The binder covers a patch where the two ends of the target chain come together: the N-terminal segment, the last strand and a nearby acidic loop. The target is a pyridoxamine 5'-phosphate oxidase N-terminal domain-containing protein. All structures and binding outcomes here are computer predictions, not measurements.

Target sequence: MISITGEMRDHLNSALADRMPCLLGTASGDGQPQISIKGSILVYDDETLAYWERAKRSALENVGANPKVVVFYRNPAERVNLRFQGTATIHDSGPIKDEVANRAVEREMSRDPERNGVAVLIKVDRIIELSGNVLQERD

Starting binder, an 80-residue miniprotein: MKRIITVIIEKKDNKFIVKYYENGEEIDSVSYYVKKDISPEELKKMLKEILESIFRKLKGFKLIKAEKKGNKIIYIFEEK

Backbone model:
Amino acid sequence: MISITGEMRDHLNSALADRMPCLLGTASGDGQPQISIKGSILVYDDETLAYWERAKRSALENVGANPKVVVFYRNPAERVNLRFQGTATIHDSGPIKDEVANRAVEREMSRDPERNGVAVLIKVDRIIELSGNVLQERD
Amino acid sequence: MKRIITVIIEKKDNKFIVKYYENGEEIDSVSYYVKKDISPEELKKMLKEILESIFRKLKGFKLIKAEKKGNKIIYIFEEK
């Protein structure tokens, strides 16, 4: 079981407040990469990240067509650089959507007061440092 | 009938491997890599975090057996 604990959890959950928002890497069904800034990334549980997707554009289209994603967090001042590779699922109704909406940072949720967005969960399969060193991986 | 989950932690040269078994089948396996020059204190912290994650994931279970066999630690959990 992947373990996003301790300092990793703290960094990810405070990323927007620290002005170090996570980046999300996606790819289309035919492999076209895209990078987005996702200020609402949070640690949903020890092996799962979540974010609130407000923009129903190419990043969400990519997740629907190709669920393989990467979350990148870098904080040079704290000497932290992490990539979280995982598989995304889209939650457009139900209790998981409601939970993510309730837990996502207010600064991001205030931009979607009607809650028209969706929740995206990312089950993490590998955690990698910027150097390429693998910290954890699902076998 | 109560669920039984066995967790086996194995130390290898450069990693811990944590495997979860239910009904004799492996249901998950994760490798936690140990950096080349890790200190004994860092290694103890890493193992502590792995254990805390296991117990947090299995908080609906009671630990009923723990044993060490060579380079393996075996935990058996029973559903509450």

The binder's third strand pairs with target residues L135 to D139, while its first helix faces target M1, S3, D46 and E47. Every mutation is in the binder. Each mutant is built on and compared with the template, the best design so far.

## Mutant 1

Q: Y32, on strand 3, hydrogen-bonds to the target's M1 backbone and rests against target S3 and Q136. Is complex formation predicted to be favoured or disfavoured by Y32V?

A: Disfavoured. Valine keeps only the Q136 contact, probably because it is short and has no polar group to offer M1.

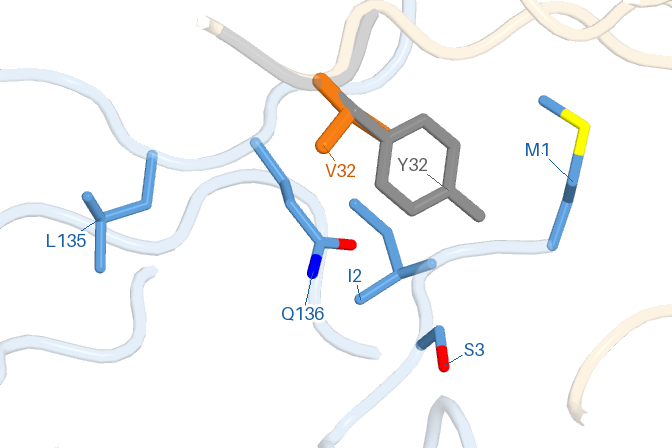
Y32V near target M1, S3 and Q136, with the old side chain gray, the new one orange and target residues blue. These views use one predicted model apiece and draw its polar contacts as dashes; the text goes by what most predictions agree on, which may be fewer bonds.

## Mutant 2

Q: On strand 3, S29 hydrogen-bonds to target D139. Y33 lies along target V134 and L135 and hydrogen-bonds to target E137. How does S29A+Y33F compare with the template in predicted affinity?

A: It falls far short, and no reliable complex emerges. Both mutations remove a hydroxyl facing an acidic residue, so either could be responsible.

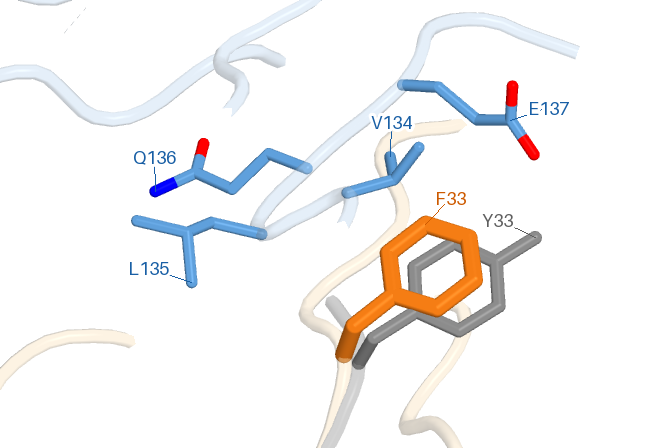
Y33F overlaid on the template's pose, beside target V134 to E137.

## Mutant 3

Q: D28, on strand 3, forms a salt bridge with target R138 and a hydrogen bond to the target's M1 backbone, despite nearby target E47. Does D28H gain or lose predicted affinity?

A: It loses heavily, and its placement becomes uncertain. Histidine lacks the negative charge that probably secures R138.

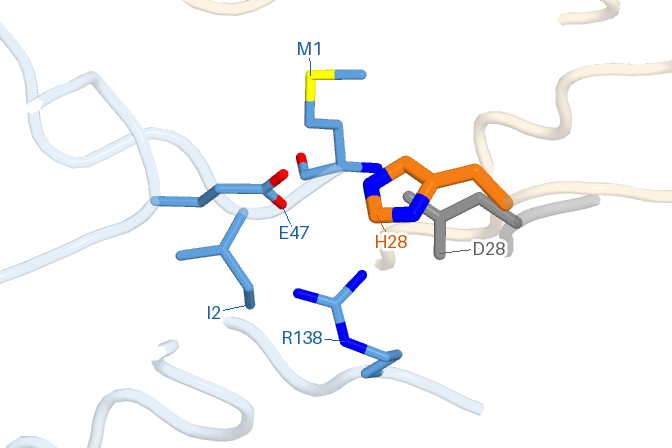
D28H overlaid on the template's pose, near target M1, E47 and R138.

## Mutant 4

Q: I17, on strand 2, grazes target D139, while Y32 reaches target M1, S3 and Q136. If built, would I17V+Y32Q be expected to beat the template?

A: Probably not; it falls far behind, with no dependable binding position. Losing the ring at 32 is a plausible cause, but I17V may contribute.

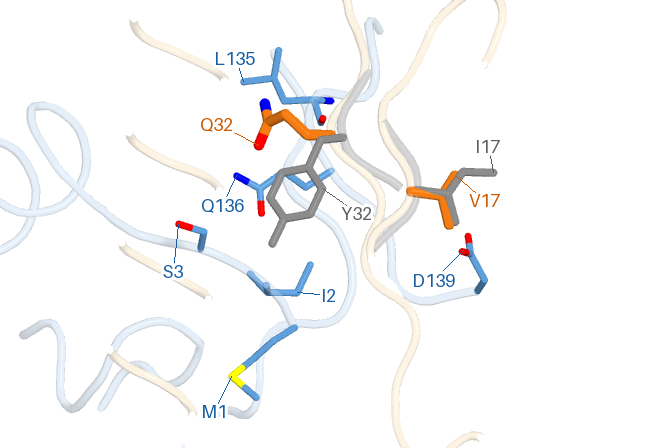
I17V+Y32Q overlaid on the template's pose, near target M1, S3, Q136 and D139.

## Mutant 5

Q: M46, on helix 1, has no lasting contact with the target. Do the predictions favour or disfavour complex formation with M46Y?

A: They favour it, and this becomes the template. Tyrosine brushes target T5, L135 and Q136, perhaps filling out the interface's edge. Binder E49 gains a hydrogen bond to the target's G6 backbone, while binder S53 trades its hydrogen bond to target D46 for simple contact.

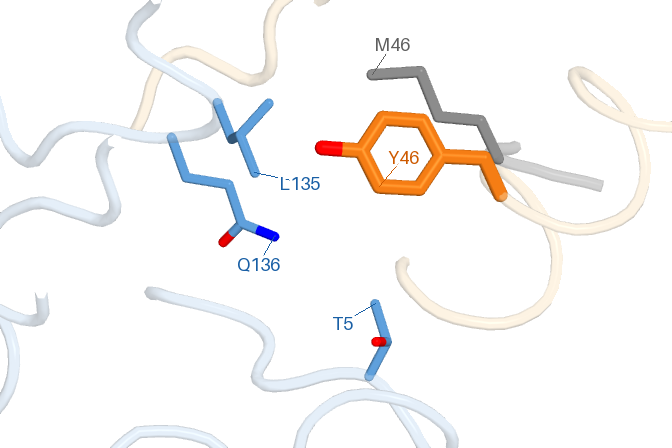
M46Y beside target T5, L135 and Q136.

## Mutant 6

Q: Y20, on strand 2, leans against target M1. How does Y20E compare with the template in modelled affinity?

A: It outperforms the template and replaces it. Glutamate hydrogen-bonds to the M1 backbone, and binder I54 and Y32 settle against target M1 and S3, respectively. A slimmer side chain may let the target's N-terminus seat better.

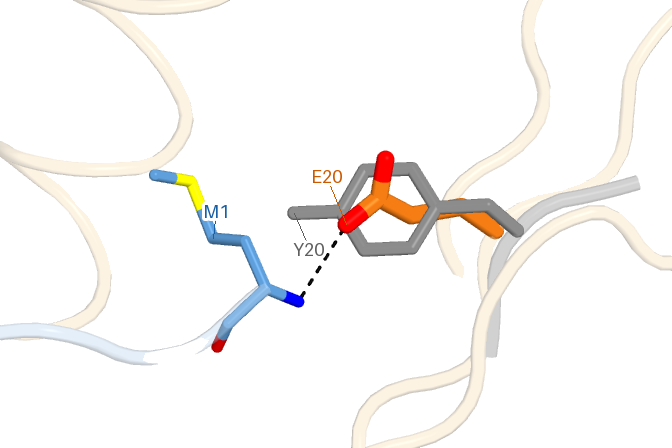
Y20E beside target M1.

## Mutant 7

Q: In the current template, helix residues Y46 and E49 both touch target T5. Y46 hydrogen-bonds to target Q136, and E49 to the target's G6 backbone. Does Y46F+E49K gain or lose computed affinity?

A: It loses affinity. Phenylalanine makes no lasting contact, and lysine only skims target S3. Both hydrogen bonds disappear, and either loss could matter.

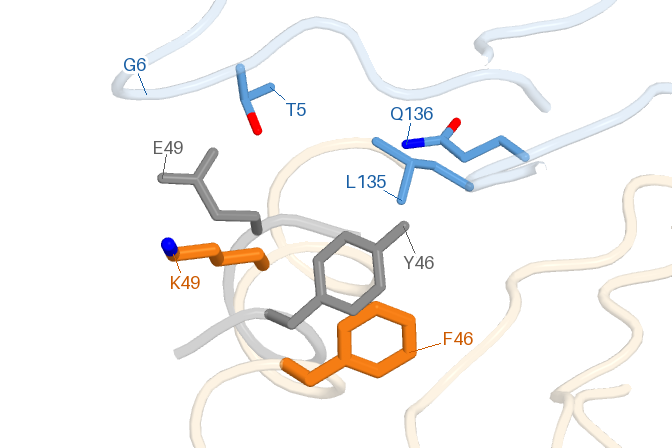
Y46F+E49K near target T5, G6, L135 and Q136.

## Mutant 8

Q: K35, in a loop, lightly touches target E129. Would K35V be expected to bind better than the template?

A: Probably not; it falls short. Valine loses that touch, and binder S53 fits less closely against target S3. A weak charge attraction to E129 may have been helping.

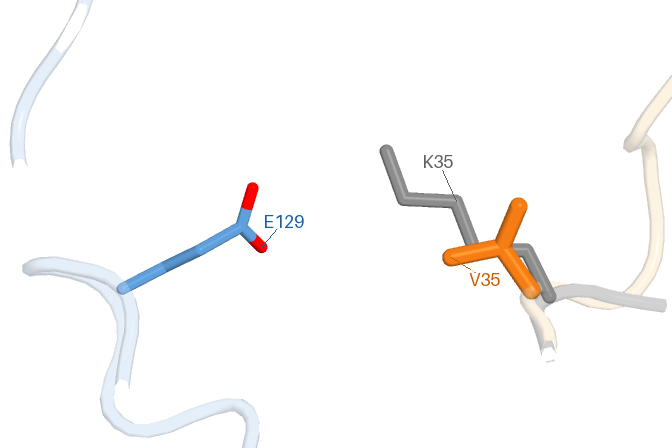
K35V near target E129.

## Mutant 9

Q: S29 holds target D139 through both backbone and side chain. Is modelled complex formation favoured or disfavoured by S29G?

A: Strongly disfavoured. The binder docks differently, with G29 pairing with the backbone of target D92 and S93. Glycine has no hydroxyl and tends to loosen strands, which may undo the original pairing.

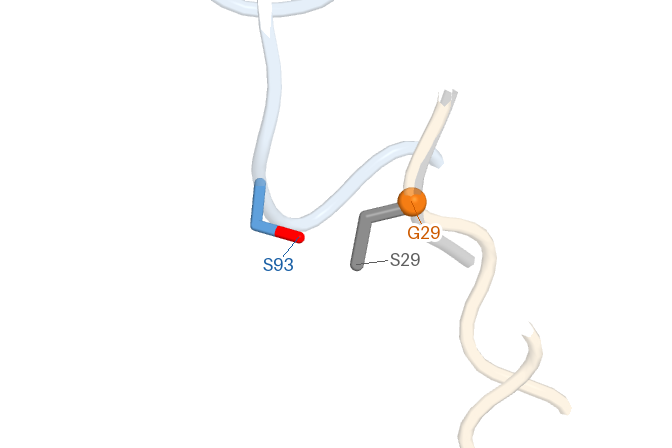
S29G near target S93, with the old binder overlaid on the new pose.

## Mutant 10

Q: D28 links target R138 and M1. How does D28Q compare with the template in predicted affinity?

A: It falls far short, with no trustworthy docking. Glutamine can hydrogen-bond but is neutral and longer, so polarity alone seems insufficient.

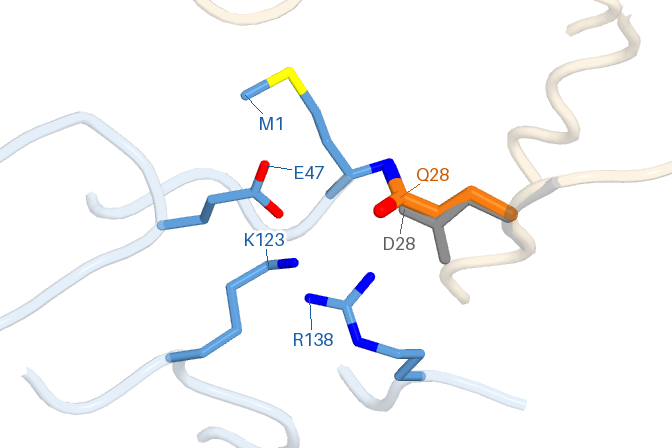
D28Q overlaid on the template's pose, near target M1, E47 and R138.

## Mutant 11

Q: E20 hydrogen-bonds to the target's M1 backbone. Does E20M gain or lose predicted affinity?

A: Neither; it is about level, and E20 stays. Methionine nestles against M1 without the hydrogen bond. The earlier gain may therefore owe more to replacing a bulky ring with a flexible chain than to adding charge.

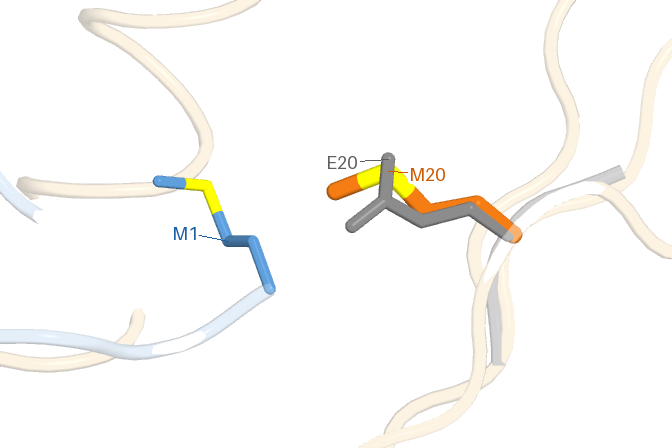
E20M beside target M1.

## Mutant 12

Q: On helix 1, S53 touches target M1 and hydrogen-bonds to target S3 and D46. R56 forms a salt bridge with that same aspartate. Would S53T+R56Y be expected to beat the template?

A: Probably not; it trails badly. Threonine preserves serine's contacts, but tyrosine loses the salt bridge, and binder E20 and Y46 lose their hydrogen bonds. R56Y is the likelier cause, though it is not tested alone.

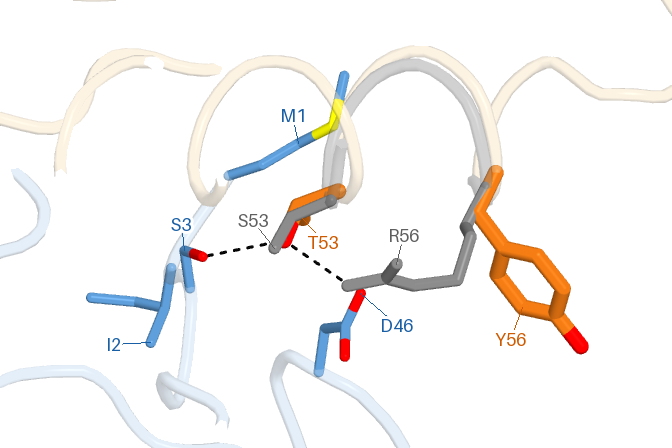
S53T+R56Y near target M1, S3 and D46.

## Mutant 13

Q: E49 contacts target T5 and G6, and R56 pairs with target D46. Is complex formation predicted to be favoured or disfavoured by E49Q+R56H?

A: Disfavoured. Glutamine keeps T5 but loses the G6 hydrogen bond, histidine offers D46 a hydrogen bond in place of the salt bridge, and binder Y46 releases target Q136. Removing either charge could explain the drop.

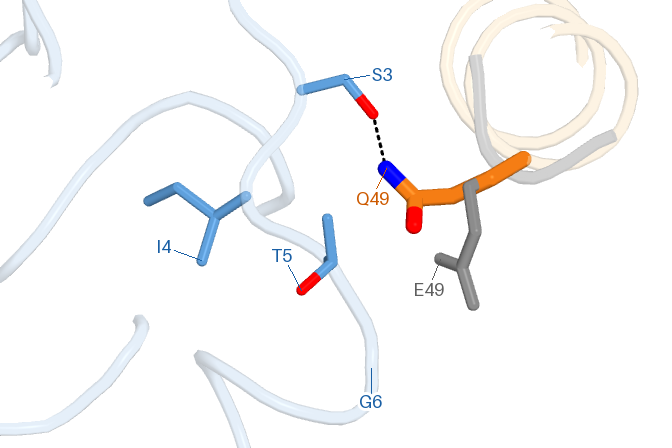
E49Q near target S3, T5 and G6.

## Mutant 14

Q: K35 grazes target E129, while E49 touches target T5 and hydrogen-bonds to target G6. How does K35Y+E49R compare with the template in computed affinity?

A: It falls short. Tyrosine gains contact with target N133 and V134, including a hydrogen bond to the V134 backbone. However, arginine only brushes target S3, T5 and E7, and binder Y46 releases target Q136. Arginine cannot accept a hydrogen bond from the G6 backbone, which may outweigh the new contacts.

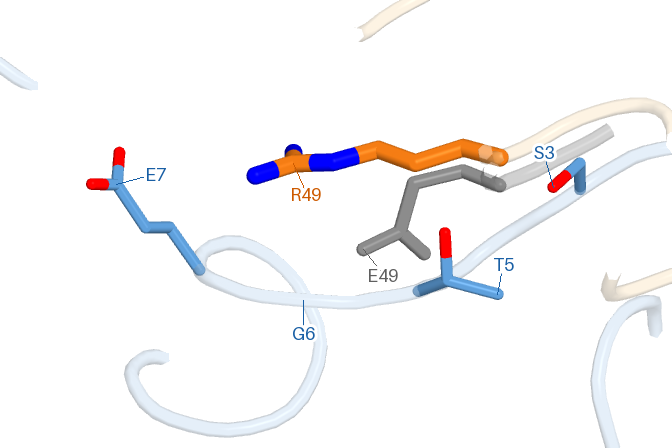
E49R near target S3, T5, G6 and E7.

## Mutant 15

Q: S31, on strand 3, pairs with the target's E137 backbone and hydrogen-bonds to target D139. Y46 contacts target T5 and Q136. Does S31L+Y46F gain or lose predicted affinity?

A: It loses heavily. The binder shifts, placing L31 against target I90 and D92, and F46 finds no stable partner. A bulky, nonpolar residue probably suits D139 poorly, though both mutations remove a hydroxyl.

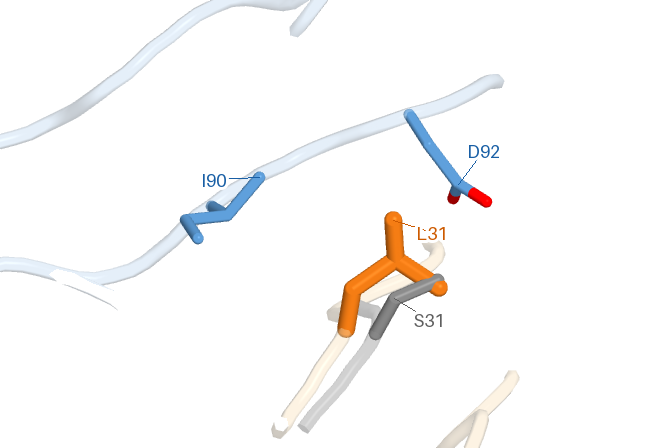
S31L near target I90 and D92, with the old binder overlaid on the new pose.

## Mutant 16

Q: D28 engages target M1 and R138, and helix residue I54 rests against target M1. Would D28E+I54F be expected to beat the template?

A: Probably not; it is far behind and has no convincing placement. The charge survives, so glutamate's extra length, phenylalanine's bulk or both may crowd M1.

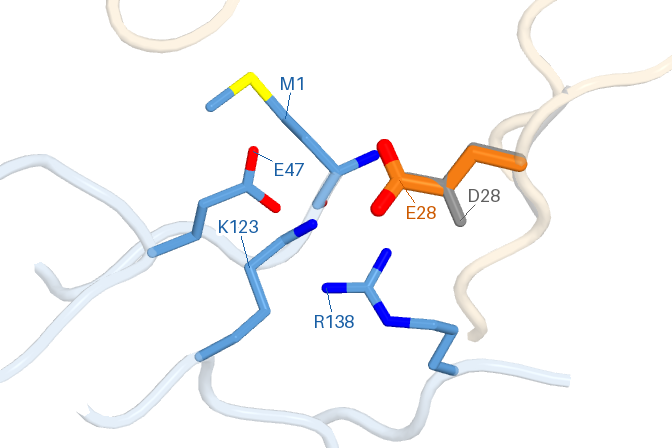
D28E overlaid on the template's pose, near target M1, E47 and R138.

## Mutant 17

Q: E26, on strand 3, makes no lasting target contact. Y32 hydrogen-bonds to target M1 and touches target S3 and Q136. Is modelled complex formation favoured or disfavoured by E26L+Y32H?

A: Favoured, and this becomes the template. Histidine keeps the M1 hydrogen bond and the Q136 contact, so a smaller polar ring seems sufficient. Leucine stays off the target, binder E20 loses its M1 bond, and binder S53 fits less closely against S3. The contacts do not explain the gain, and neither mutation can be credited alone.

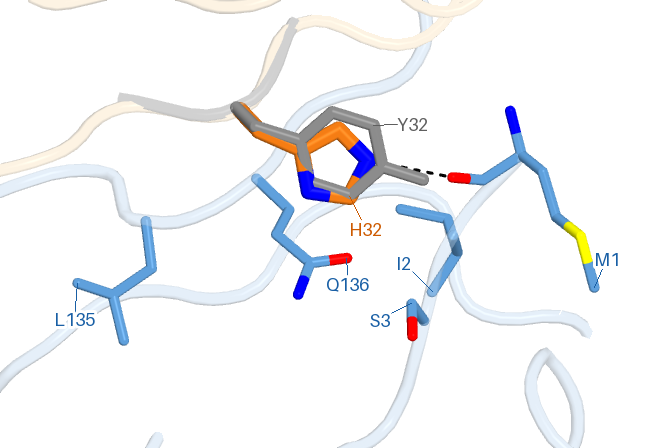
Y32H near target M1, S3 and Q136.

## Mutant 18

Q: I50, on helix 1, just reaches target S3. How does I50V compare with the template in predicted affinity?

A: It matches closely, and I50 stays. Valine keeps the faint contact, although binder E49 loses a backbone hydrogen bond to S3. The extra methyl group seems to matter little.

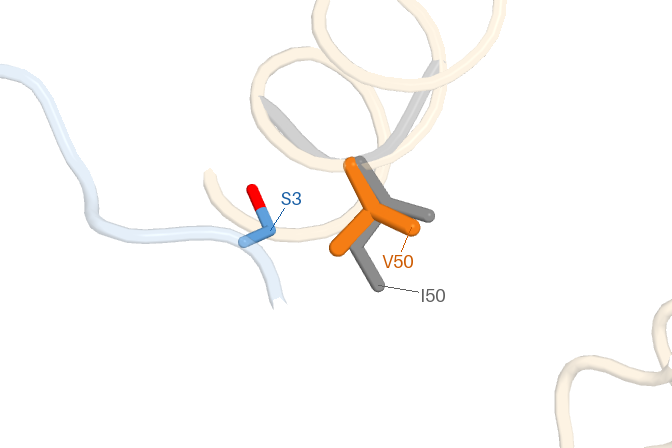
I50V beside target S3.

## Mutant 19

Q: E25, on strand 3, has no stable target contact, and Y46 hydrogen-bonds to target Q136. Does E25K+Y46M gain or lose computed affinity?

A: Neither; it is about even, and the template stands. Neither new residue holds the target, and binder E49 loses its bond to target G6. Tyrosine may be dispensable in this template, or E25K may offset its loss.

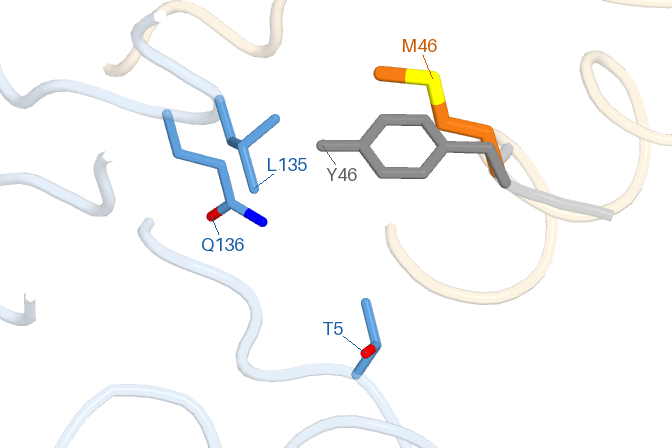
Y46M near target T5, L135 and Q136.

## What this target wants

The best design is mutant 17, carrying Y20E+E26L+Y32H+M46Y. Its interface is modelled with confidence, and its predicted binding is far better than the starting binder's.

Final sequence: MKRIITVIIEKKDNKFIVKEYENGELIDSVSHYVKKDISPEELKKYLKEILESIFRKLKGFKLIKAEKKGNKIIYIFEEK

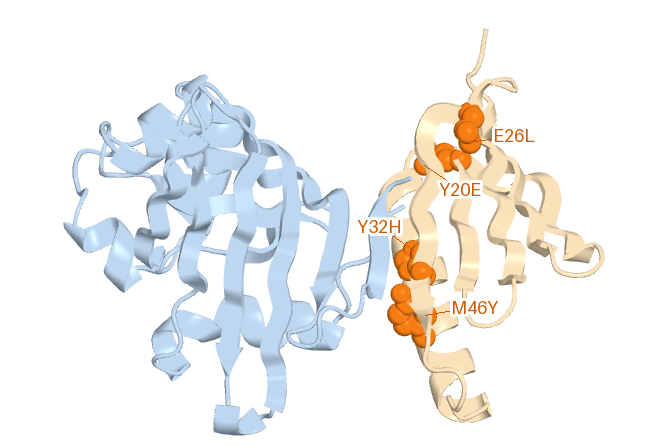
The final complex, with the target pale blue, the binder pale orange and side chains that differ from the start as orange spheres.

The predictions favour an intact strand pairing along the target's C-terminus. On the binder, that means aspartate at 28 for target R138, serines at 29 and 31 for target D139, and tyrosine at 33 for target E137. The evidence is most direct at 28 and 29, where single mutations are very costly.

Around the target's N-terminus, they favour a ring that can hydrogen-bond at binder position 32, histidine or tyrosine, and a flexible chain at 20, glutamate or methionine. On the helix, they favour E49 facing target T5 and G6, and R56 facing target D46, although these are only changed alongside other mutations. Binder S53 also contacts target D46, and binder K57 pairs with target E47, but their individual importance is untested. Tyrosine at 46 helps early and may later be optional, while 50 accepts isoleucine or valine.

The changes to avoid, by these predictions, are neutralising D28, stripping hydroxyls from the pairing strand, putting valine at 32 or 35, and placing a positive charge at 49.